The target is a response regulatory domain-containing protein from Candidatus Campbellbacteria, possibly just one domain of it, and the binder is a nanobody.

Target sequence: MKKTILIIEDFAELLRLWKKLLSNEAFVLTAETLQQAEELFQRHKKEIDLIAVDGEVNGPVNNTVILIKKITEEFPSAKILAISGDDNNNKILINAGCGHSVTKPDTWKKIAELLA

Starting nanobody: QVQLQESGGGLVQAGSSLRLACAATGSIASLILVGWYRQAPGKQRGMVAIILGEDKIIYADSVKGRFTISRDNAKNTVYLQMNSLKPEDTATYYCHALEEVRVDGKKKRVYYWGQGTQVTVSS

Predicted starting complex, target first:
Amino acid sequence: MKKTILIIEDFAELLRLWKKLLSNEAFVLTAETLQQAEELFQRHKKEIDLIAVDGEVNGPVNNTVILIKKITEEFPSAKILAISGDDNNNKILINAGCGHSVTKPDTWKKIAELLA
Amino acid sequence: QVQLQESGGGLVQAGSSLRLACAATGSIASLILVGWYRQAPGKQRGMVAIILGEDKIIYADSVKGRFTISRDNAKNTVYLQMNSLKPEDTATYYCHALEEVRVDGKKKRVYYWGQGTQVTVSS
Repeated sequence: MKKTILIIEDFAELLRLWKKLLSNEAFVLTAETLQQAEELFQRHKKEIDLIAVDGEVNGPVNNTVILIKKITEEFPSAKILAISGDDNNNKILINAGCGHSVTKPDTWKKIAELLA
Repeated sequence: QVQLQESGGGLVQAGSSLRLACAATGSIASLILVGWYRQAPGKQRGMVAIILGEDKIIYADSVKGRFTISRDNAKNTVYLQMNSLKPEDTATYYCHALEEVRVDGKKKRVYYWGQGTQVTVSS
């Protein structure tokens, strides 16, 4: 049975490439904004197996922390992967509820690993 | 900051080979993505071949098995070996790279494009 993932990233070219790379292995939902991410999470939260979230989506550093905390409260069993460019941001996102982290170039590999 | 400079284009007959090179000013080893796009007259610019991260290579379906992308990090150069060229491969070929940097505490995505090199394939 294919798993469902939500990828939250404002870097549209990367989202498109990641979706292409992962679509044979998973149903891939993508959000480029926090508003889209919230809508997709609320619509699909019981179905989502993995959420990959950039620490920064069309805003200041770590502006996804509030969303991550909300996901953790509403869906405690969700796997949440932080997409971050440095160790300090990773620590903040892990403290907010992410159980895993990855850099942008390696994101598709880490997602595939966590789905297996 | 990276600047990209293409070379190796030209006019060739169908079935011929060409090798494009893209020289970068600065390191290409840590870029999110580096590769080649092309634009034929009257068409939108489209992906030909890219290297994502360290070693993931993605080709457009139309070039699979004929084109090979490679990278020499010591020379900061990306190559596109184009074999069995067809008239449909006629286009301006652009070197492209993506980077995410932080400026004044804010992330900034940077898109690098070369000037382009013309490849023309006659029947």

The site has a hydrophobic side (target F11, L14, L17, L21 and W108), an acidic cluster (E9, D10, D54 and E56), the basic K104 and K109, and a polar stretch from S84 to N89. Numbering is sequential along each chain, with no antibody scheme applied.

Every structure and binding effect here is computed, and none is measured. Each mutant is built on and compared with the reference, the best design so far.

## Mutant 1

Problem: Binder E100 and R102, in CDR3, form salt bridges with target K104 and E56 respectively. How would you characterise the impact of E100N with R102Y on the bound state?

Solution: It is predicted to be greatly destabilised. No reliable pose emerges, so there are no contacts to explain why.

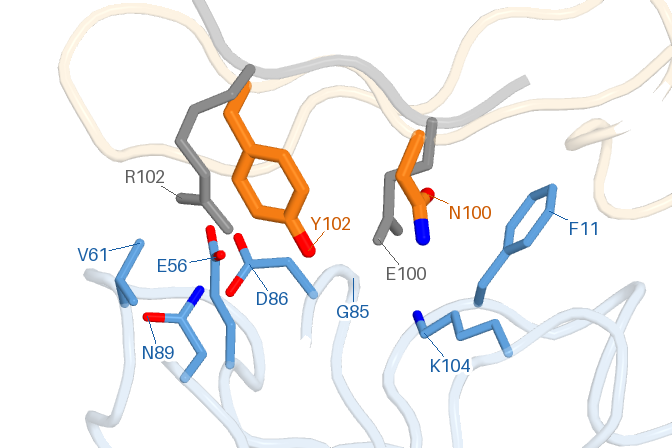
E100N and R102Y near target E56, G85 and K104, with old side chains gray, new ones orange and target residues blue. In every panel, a dashed line is a polar contact in that particular model; a bond that most other predictions lack is treated as absent in the text.

## Mutant 2

Problem: Binder R102 pairs with target E56, while R109, also in CDR3, pairs with target D10 and rests on F11. Is R102Y with R109Y neutral for binding?

Solution: No, it is predicted to be highly beneficial, and this becomes the reference. Y102 lies against target G85 and D86, hydrogen-bonding to the G85 backbone. Y109 stays on target F11 and hydrogen-bonds to E9 and K104. Binder G105 also gains a backbone hydrogen bond to target N89. Tyrosine plausibly suits both spots by combining a flat packing surface with a hydroxyl, though the credit cannot be divided.

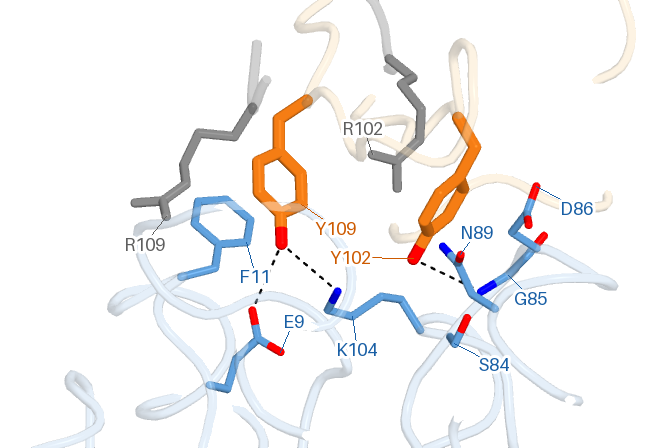
R102Y and R109Y with target E9, F11, G85, D86 and K104.

## Mutant 3

Problem: Binder E100 pairs with target K104. Binder K106, in CDR3, pairs with target E56 and touches V61 and the G59 backbone. What would you expect E100D with K106S to do to binding strength?

Solution: Probably weaken it, the prediction says. D100 keeps its salt bridge and S106 hydrogen-bonds to target E56, but binder D55 loses target K109. The shorter acid may pull the binder slightly out of place, although neither swap is isolated.

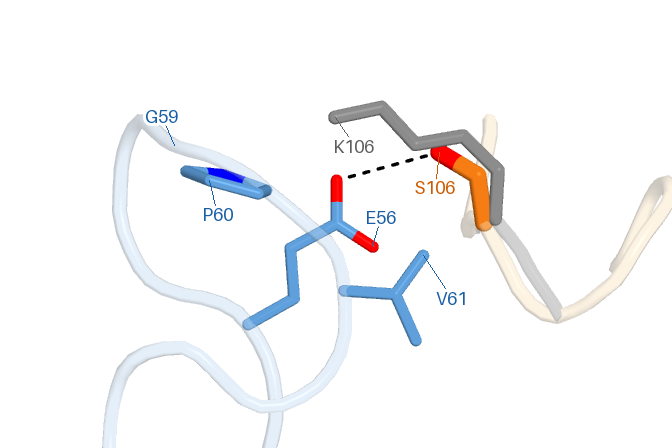
K106S beside target E56, G59 and V61.

## Mutant 4

Problem: Binder E100 pairs with target K104 but sits near the like-charged D54. Binder Y111, late in CDR3, rests on target F11. Would you regret ordering E100N with Y111R?

Solution: Not really; predicted binding is about unchanged. N100 hydrogen-bonds to target K104, and R111 trades F11 for a salt bridge with target E13. The new polar contacts may offset those lost.

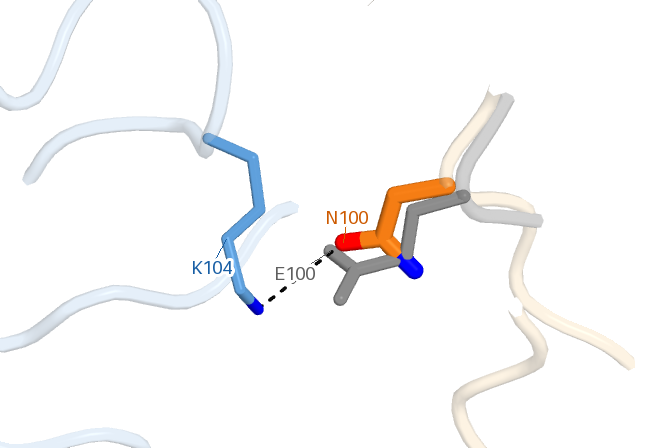
E100N beside target K104.

## Mutant 5

Problem: Binder S30, in CDR1, grazes target P105, and L98, in CDR3, leans on target F11. How do S30F and L98P affect the bound state?

Solution: It is predicted to be destabilised. F30 finds no lasting partner. P98 still meets target F11, but binder Y102 loses its hydrogen bond to target G85. Proline restricts the backbone and may reposition CDR3.

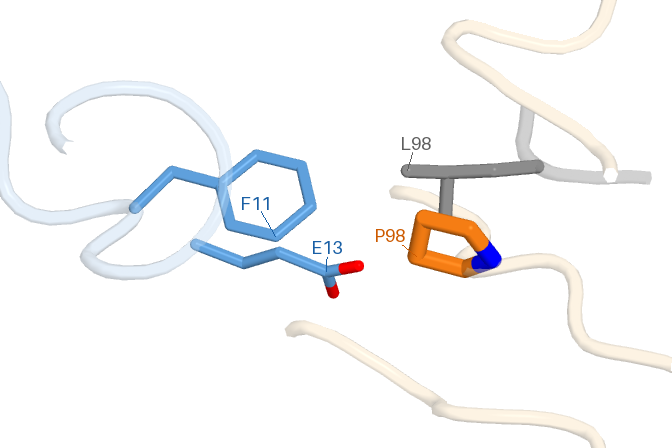
L98P near target F11 and E13.

## Mutant 6

Problem: Binder S30 skims target P105, while Y102 covers target G85 and D86. Is S30F with Y102Q a neutral change?

Solution: No, it is predicted to be very detrimental. F30 hardly engages, Q102 only brushes target D86, and binder G105 loses its bond to target N89. Glutamine can hydrogen-bond, but probably cannot replace the ring's broad contact.

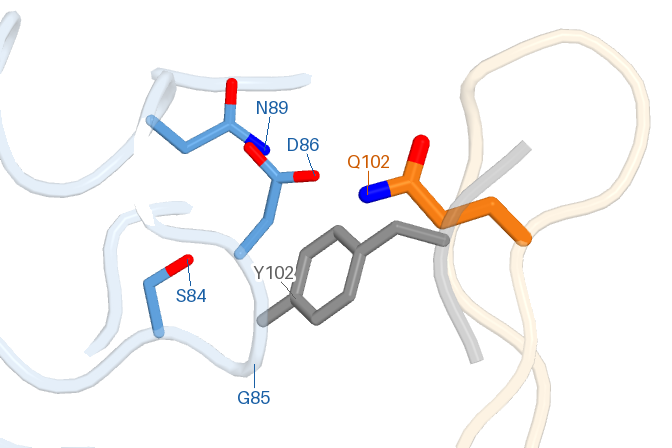
Y102Q near target G85, D86 and N89.

## Mutant 7

Problem: Binder I50, in CDR2, touches target L17, and the backbone of G105, in CDR3, bonds to target N89. What might I50L with G105A do to binding?

Solution: The model expects it to weaken. Both contacts survive, though binder D55 loses target K109. The contacts offer little explanation; perhaps the loop needs glycine's flexibility.

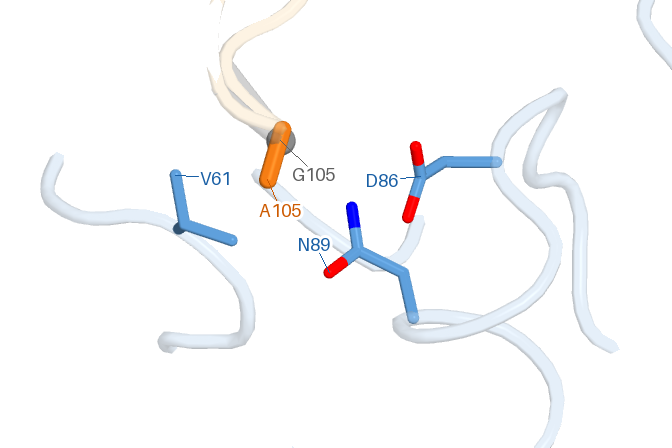
G105A near target V61, D86 and N89.

## Mutant 8

Problem: Binder L52, in CDR2, lightly touches target L14, L17, L21 and W108, and Y111 rests on target F11. Would you regret ordering L52R with Y111T?

Solution: Probably; predicted binding gets much worse, with no dependable pose. Arginine's charge would be hard to accommodate among those hydrophobic residues, though T111 may contribute too.

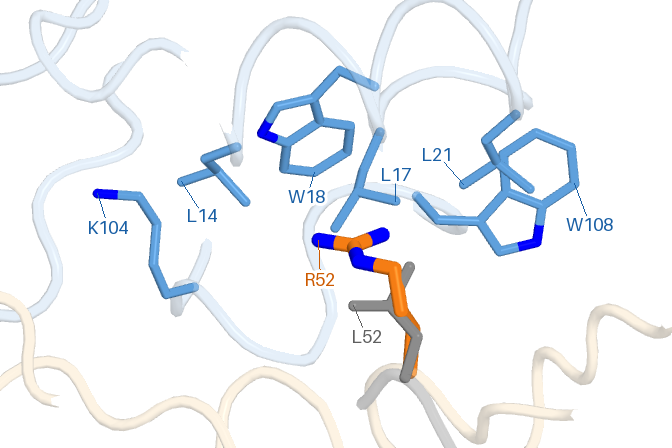
L52R among target L14, L17, L21 and W108.

## Mutant 9

Problem: Binder G53, in CDR2, grazes target P105. Binder K107, in CDR3, forms salt bridges with target E9, D10 and D54. What becomes of the bound state with G53Y and K107Y?

Solution: It is predicted to be severely destabilised, and the model cannot place the binder confidently. Removing the acidic cluster's positive partner is a likely cause, and a ring replacing glycine could add crowding.

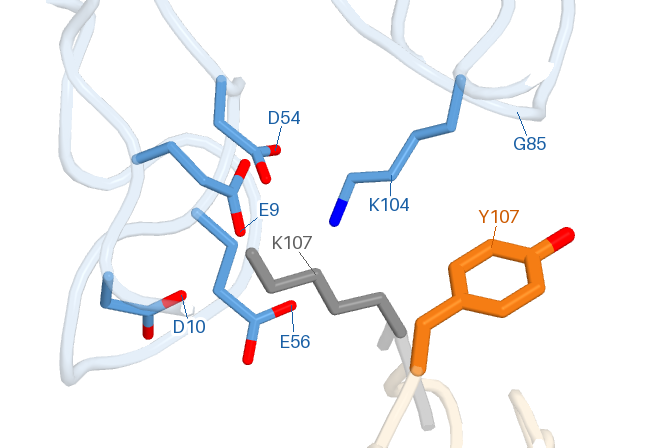
K107Y with target E9, D10, D54 and E56.

## Mutant 10

Problem: Binder I58, in the CDR2 region, brushes target L17 and L21, and Y102 bonds to the target G85 backbone. Is I58S with Y102W neutral?

Solution: No, it is predicted to do great harm, leaving no convincing pose. Tryptophan is bulkier and lacks the hydroxyl, while serine offers less hydrophobic surface. Either could matter.

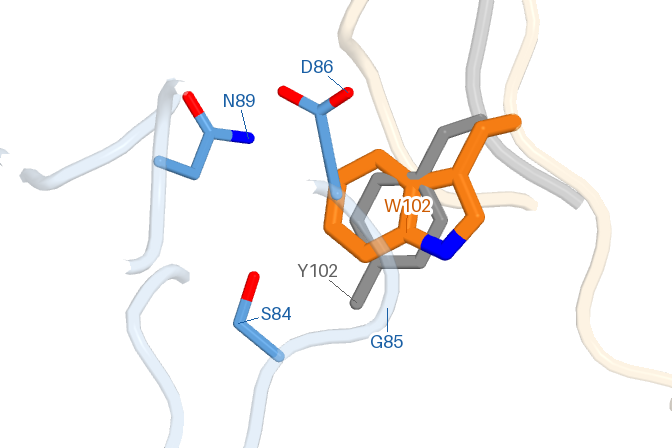
Y102W near target G85, D86 and N89.

## Mutant 11

Problem: Binder Y102 lies on target G85 and D86, and Y111 on target F11. What do you expect of Y102R with Y111W?

Solution: Much weaker binding is predicted. R102 regains its original salt bridge with target E56, and W111 touches target F11 and E13, but binder K56 loses its packing on target L21. The salt bridge seems a poor substitute for tyrosine's fit, although W111 complicates the comparison.

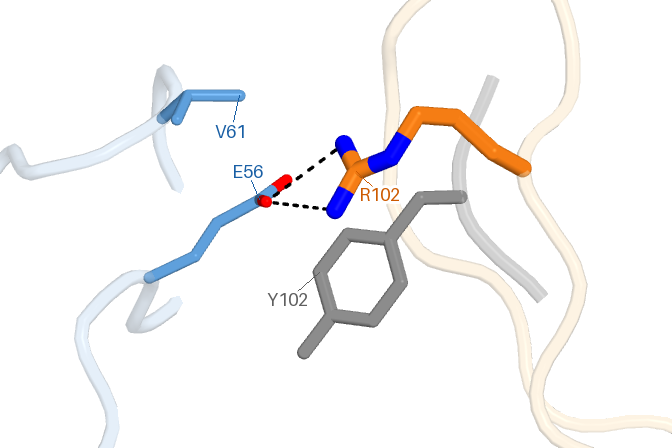
Y102R near target E56 and V61, with the old binder laid onto the new pose.

## Mutant 12

Problem: Again, binder S30 skims target P105 and Y102 covers target G85 and D86. Is S30G with Y102E an order you would regret?

Solution: Probably, since computed binding falls sharply. Neither new residue holds a steady contact, and binder G105 lets go of target N89. Glutamate lacks the ring and may be repelled by target D86.

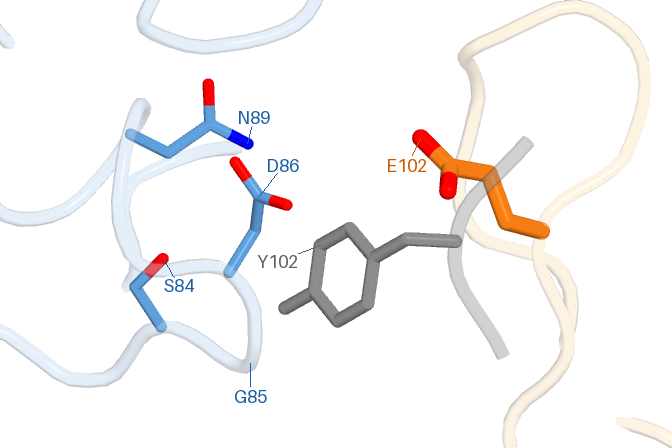
Y102E near target G85, D86 and N89.

## Mutant 13

Problem: Binder K106 pairs with target E56 and touches V61, while Y111 rests on target F11. How would you characterise the impact of K106S with Y111H?

Solution: The bound state is predicted to be stabilised, and this becomes the reference. S106 hydrogen-bonds to target E56, H111 only grazes target F11, and binder E54 loses its salt bridge with target K109. These contacts do not explain the gain. K106S also appears in the poorer mutant 3, so its effect may depend on the accompanying swap.

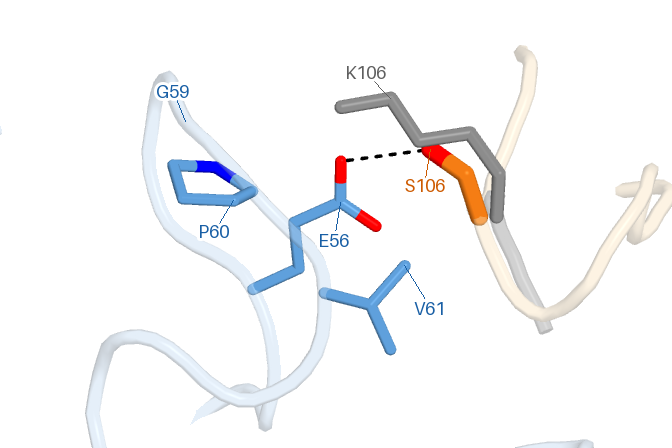
K106S with target E56, G59 and V61.

## Mutant 14

Problem: Binder L33, in CDR1, brushes target L17, and I50 sits against it. Is L33D with I50L neutral?

Solution: No, it is predicted to be highly detrimental, with no trustworthy pose. A carboxylate beside a leucine is the likelier culprit, since mutant 7 keeps its pose with I50L.

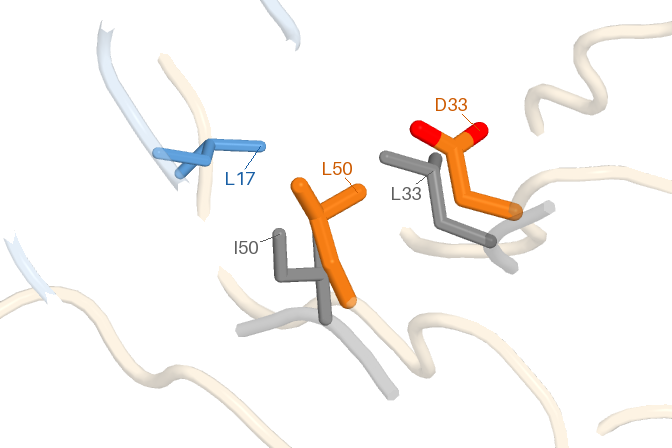
L33D and I50L around target L17.

## Mutant 15

Problem: Binder E100 pairs with target K104, and K107 with target E9, D10 and D54. What should E100Y with K107Y do to binding strength?

Solution: Weaken it greatly, by this prediction. Those salt bridges vanish, and both new rings settle on target G85, while binder Y102 loses G85 and D86. The tyrosines appear to compete for one surface and leave the acidic cluster without its lysine.

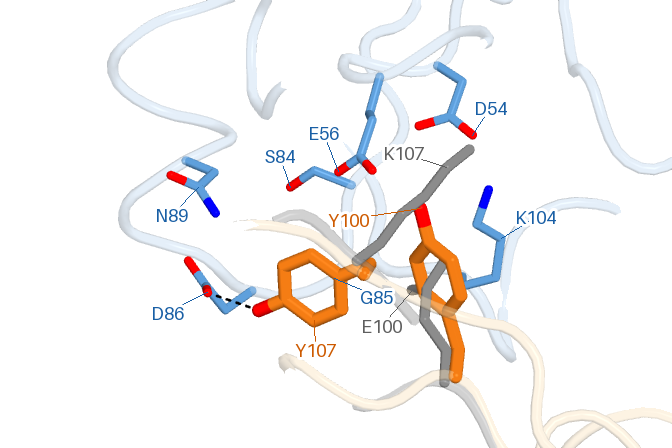
E100Y and K107Y with target D54, G85, D86 and K104.

## Mutant 16

Problem: In CDR1, binder L31 grazes target P105 and L33 grazes target L17. Would you regret ordering L31T with L33Y?

Solution: Not really; modelled binding stays about level, and the reference stands. T31 remains peripheral, and Y33 sits more fully against target L17. There seems to be room for a ring, with no evident reward.

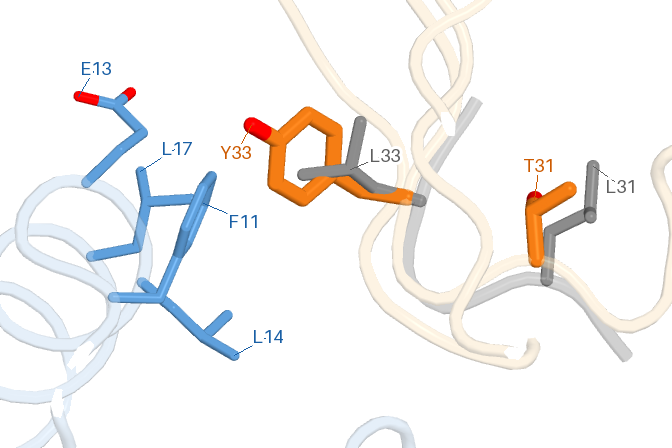
L31T and L33Y with target F11, L14 and L17.

## Mutant 17

Problem: Binder I58 touches target L17 and L21. Binder Y109 rests on target F11 and hydrogen-bonds to E9 and K104. How do I58E and Y109F affect the bound state?

Solution: It is predicted to be destabilised. E58 leaves the leucines for a salt bridge with target K20. F109 keeps target F11 but, having no hydroxyl, loses the hydrogen bonds. Either loss could account for the decline.

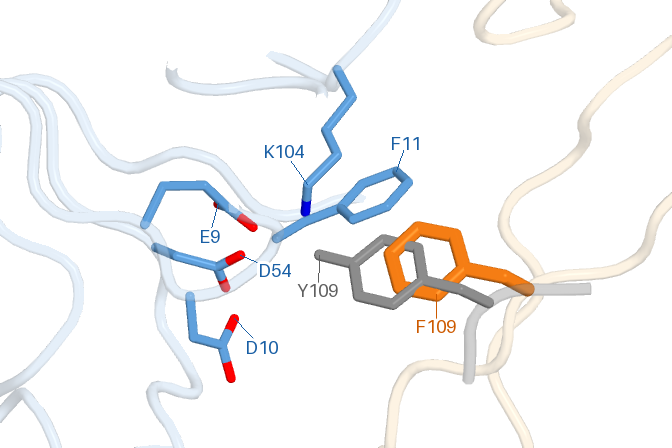
Y109F with target E9, F11 and K104.

## Mutant 18

Problem: Binder K56, in CDR2, lies along target L21 and W108, and K107 pairs with target E9, D10 and D54. Is K56L with K107R neutral?

Solution: No, it is predicted to be very detrimental. L56 keeps the same neighbours, while R107 pairs with target D10, D54 and E56 but no longer E9. Arginine's broad tip may fit the cluster less well than lysine's compact one, though K56L may share the blame.

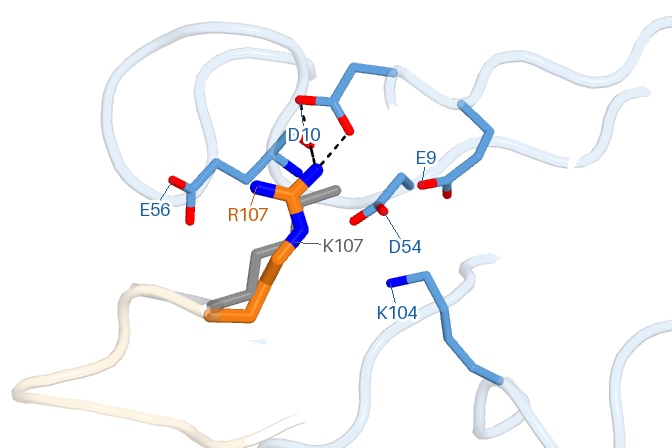
K107R with target E9, D10, D54 and E56.

## What the target wants

The best design is mutant 13, carrying R102Y, K106S, R109Y and Y111H. It is predicted to bind far better than the start, with moderate confidence in its interface.

Final nanobody: QVQLQESGGGLVQAGSSLRLACAATGSIASLILVGWYRQAPGKQRGMVAIILGEDKIIYADSVKGRFTISRDNAKNTVYLQMNSLKPEDTATYYCHALEEVYVDGSKKYVHYWGQGTQVTVSS

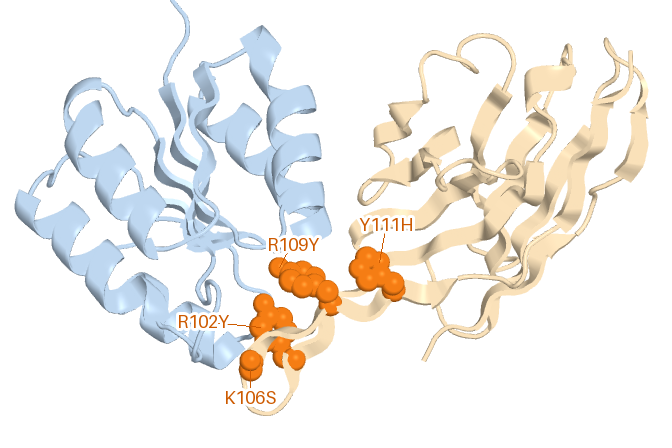
The final complex, with the target pale blue, the binder pale orange and side chains that differ from the start as orange spheres.

Because swaps come in pairs, the preferences of single positions are inferences. In CDR3, the predictions favor lysine at binder 107 for the acidic cluster, tyrosine at 102 against target G85 and D86, and tyrosine at 109 on target F11 with its hydroxyl reaching E9 and K104. They also favor keeping binder L98 on target F11, E100 on target K104 and G105 beside target N89, with serine at 106 and histidine at 111 taken together.

Across CDR1 and CDR2, they favor hydrophobic side chains at binder 32, 50, 52 and 58 for the target's leucines and W108, with binder K56 lying along that patch and D55 pairing with target K109. Binder 31 and 33 allow some uncharged variation.

The predictions argue against new charges facing the hydrophobic patch, proline at binder 98, extra rings crowding target G85, and replacing binder Y102 or K107, even with similar residues.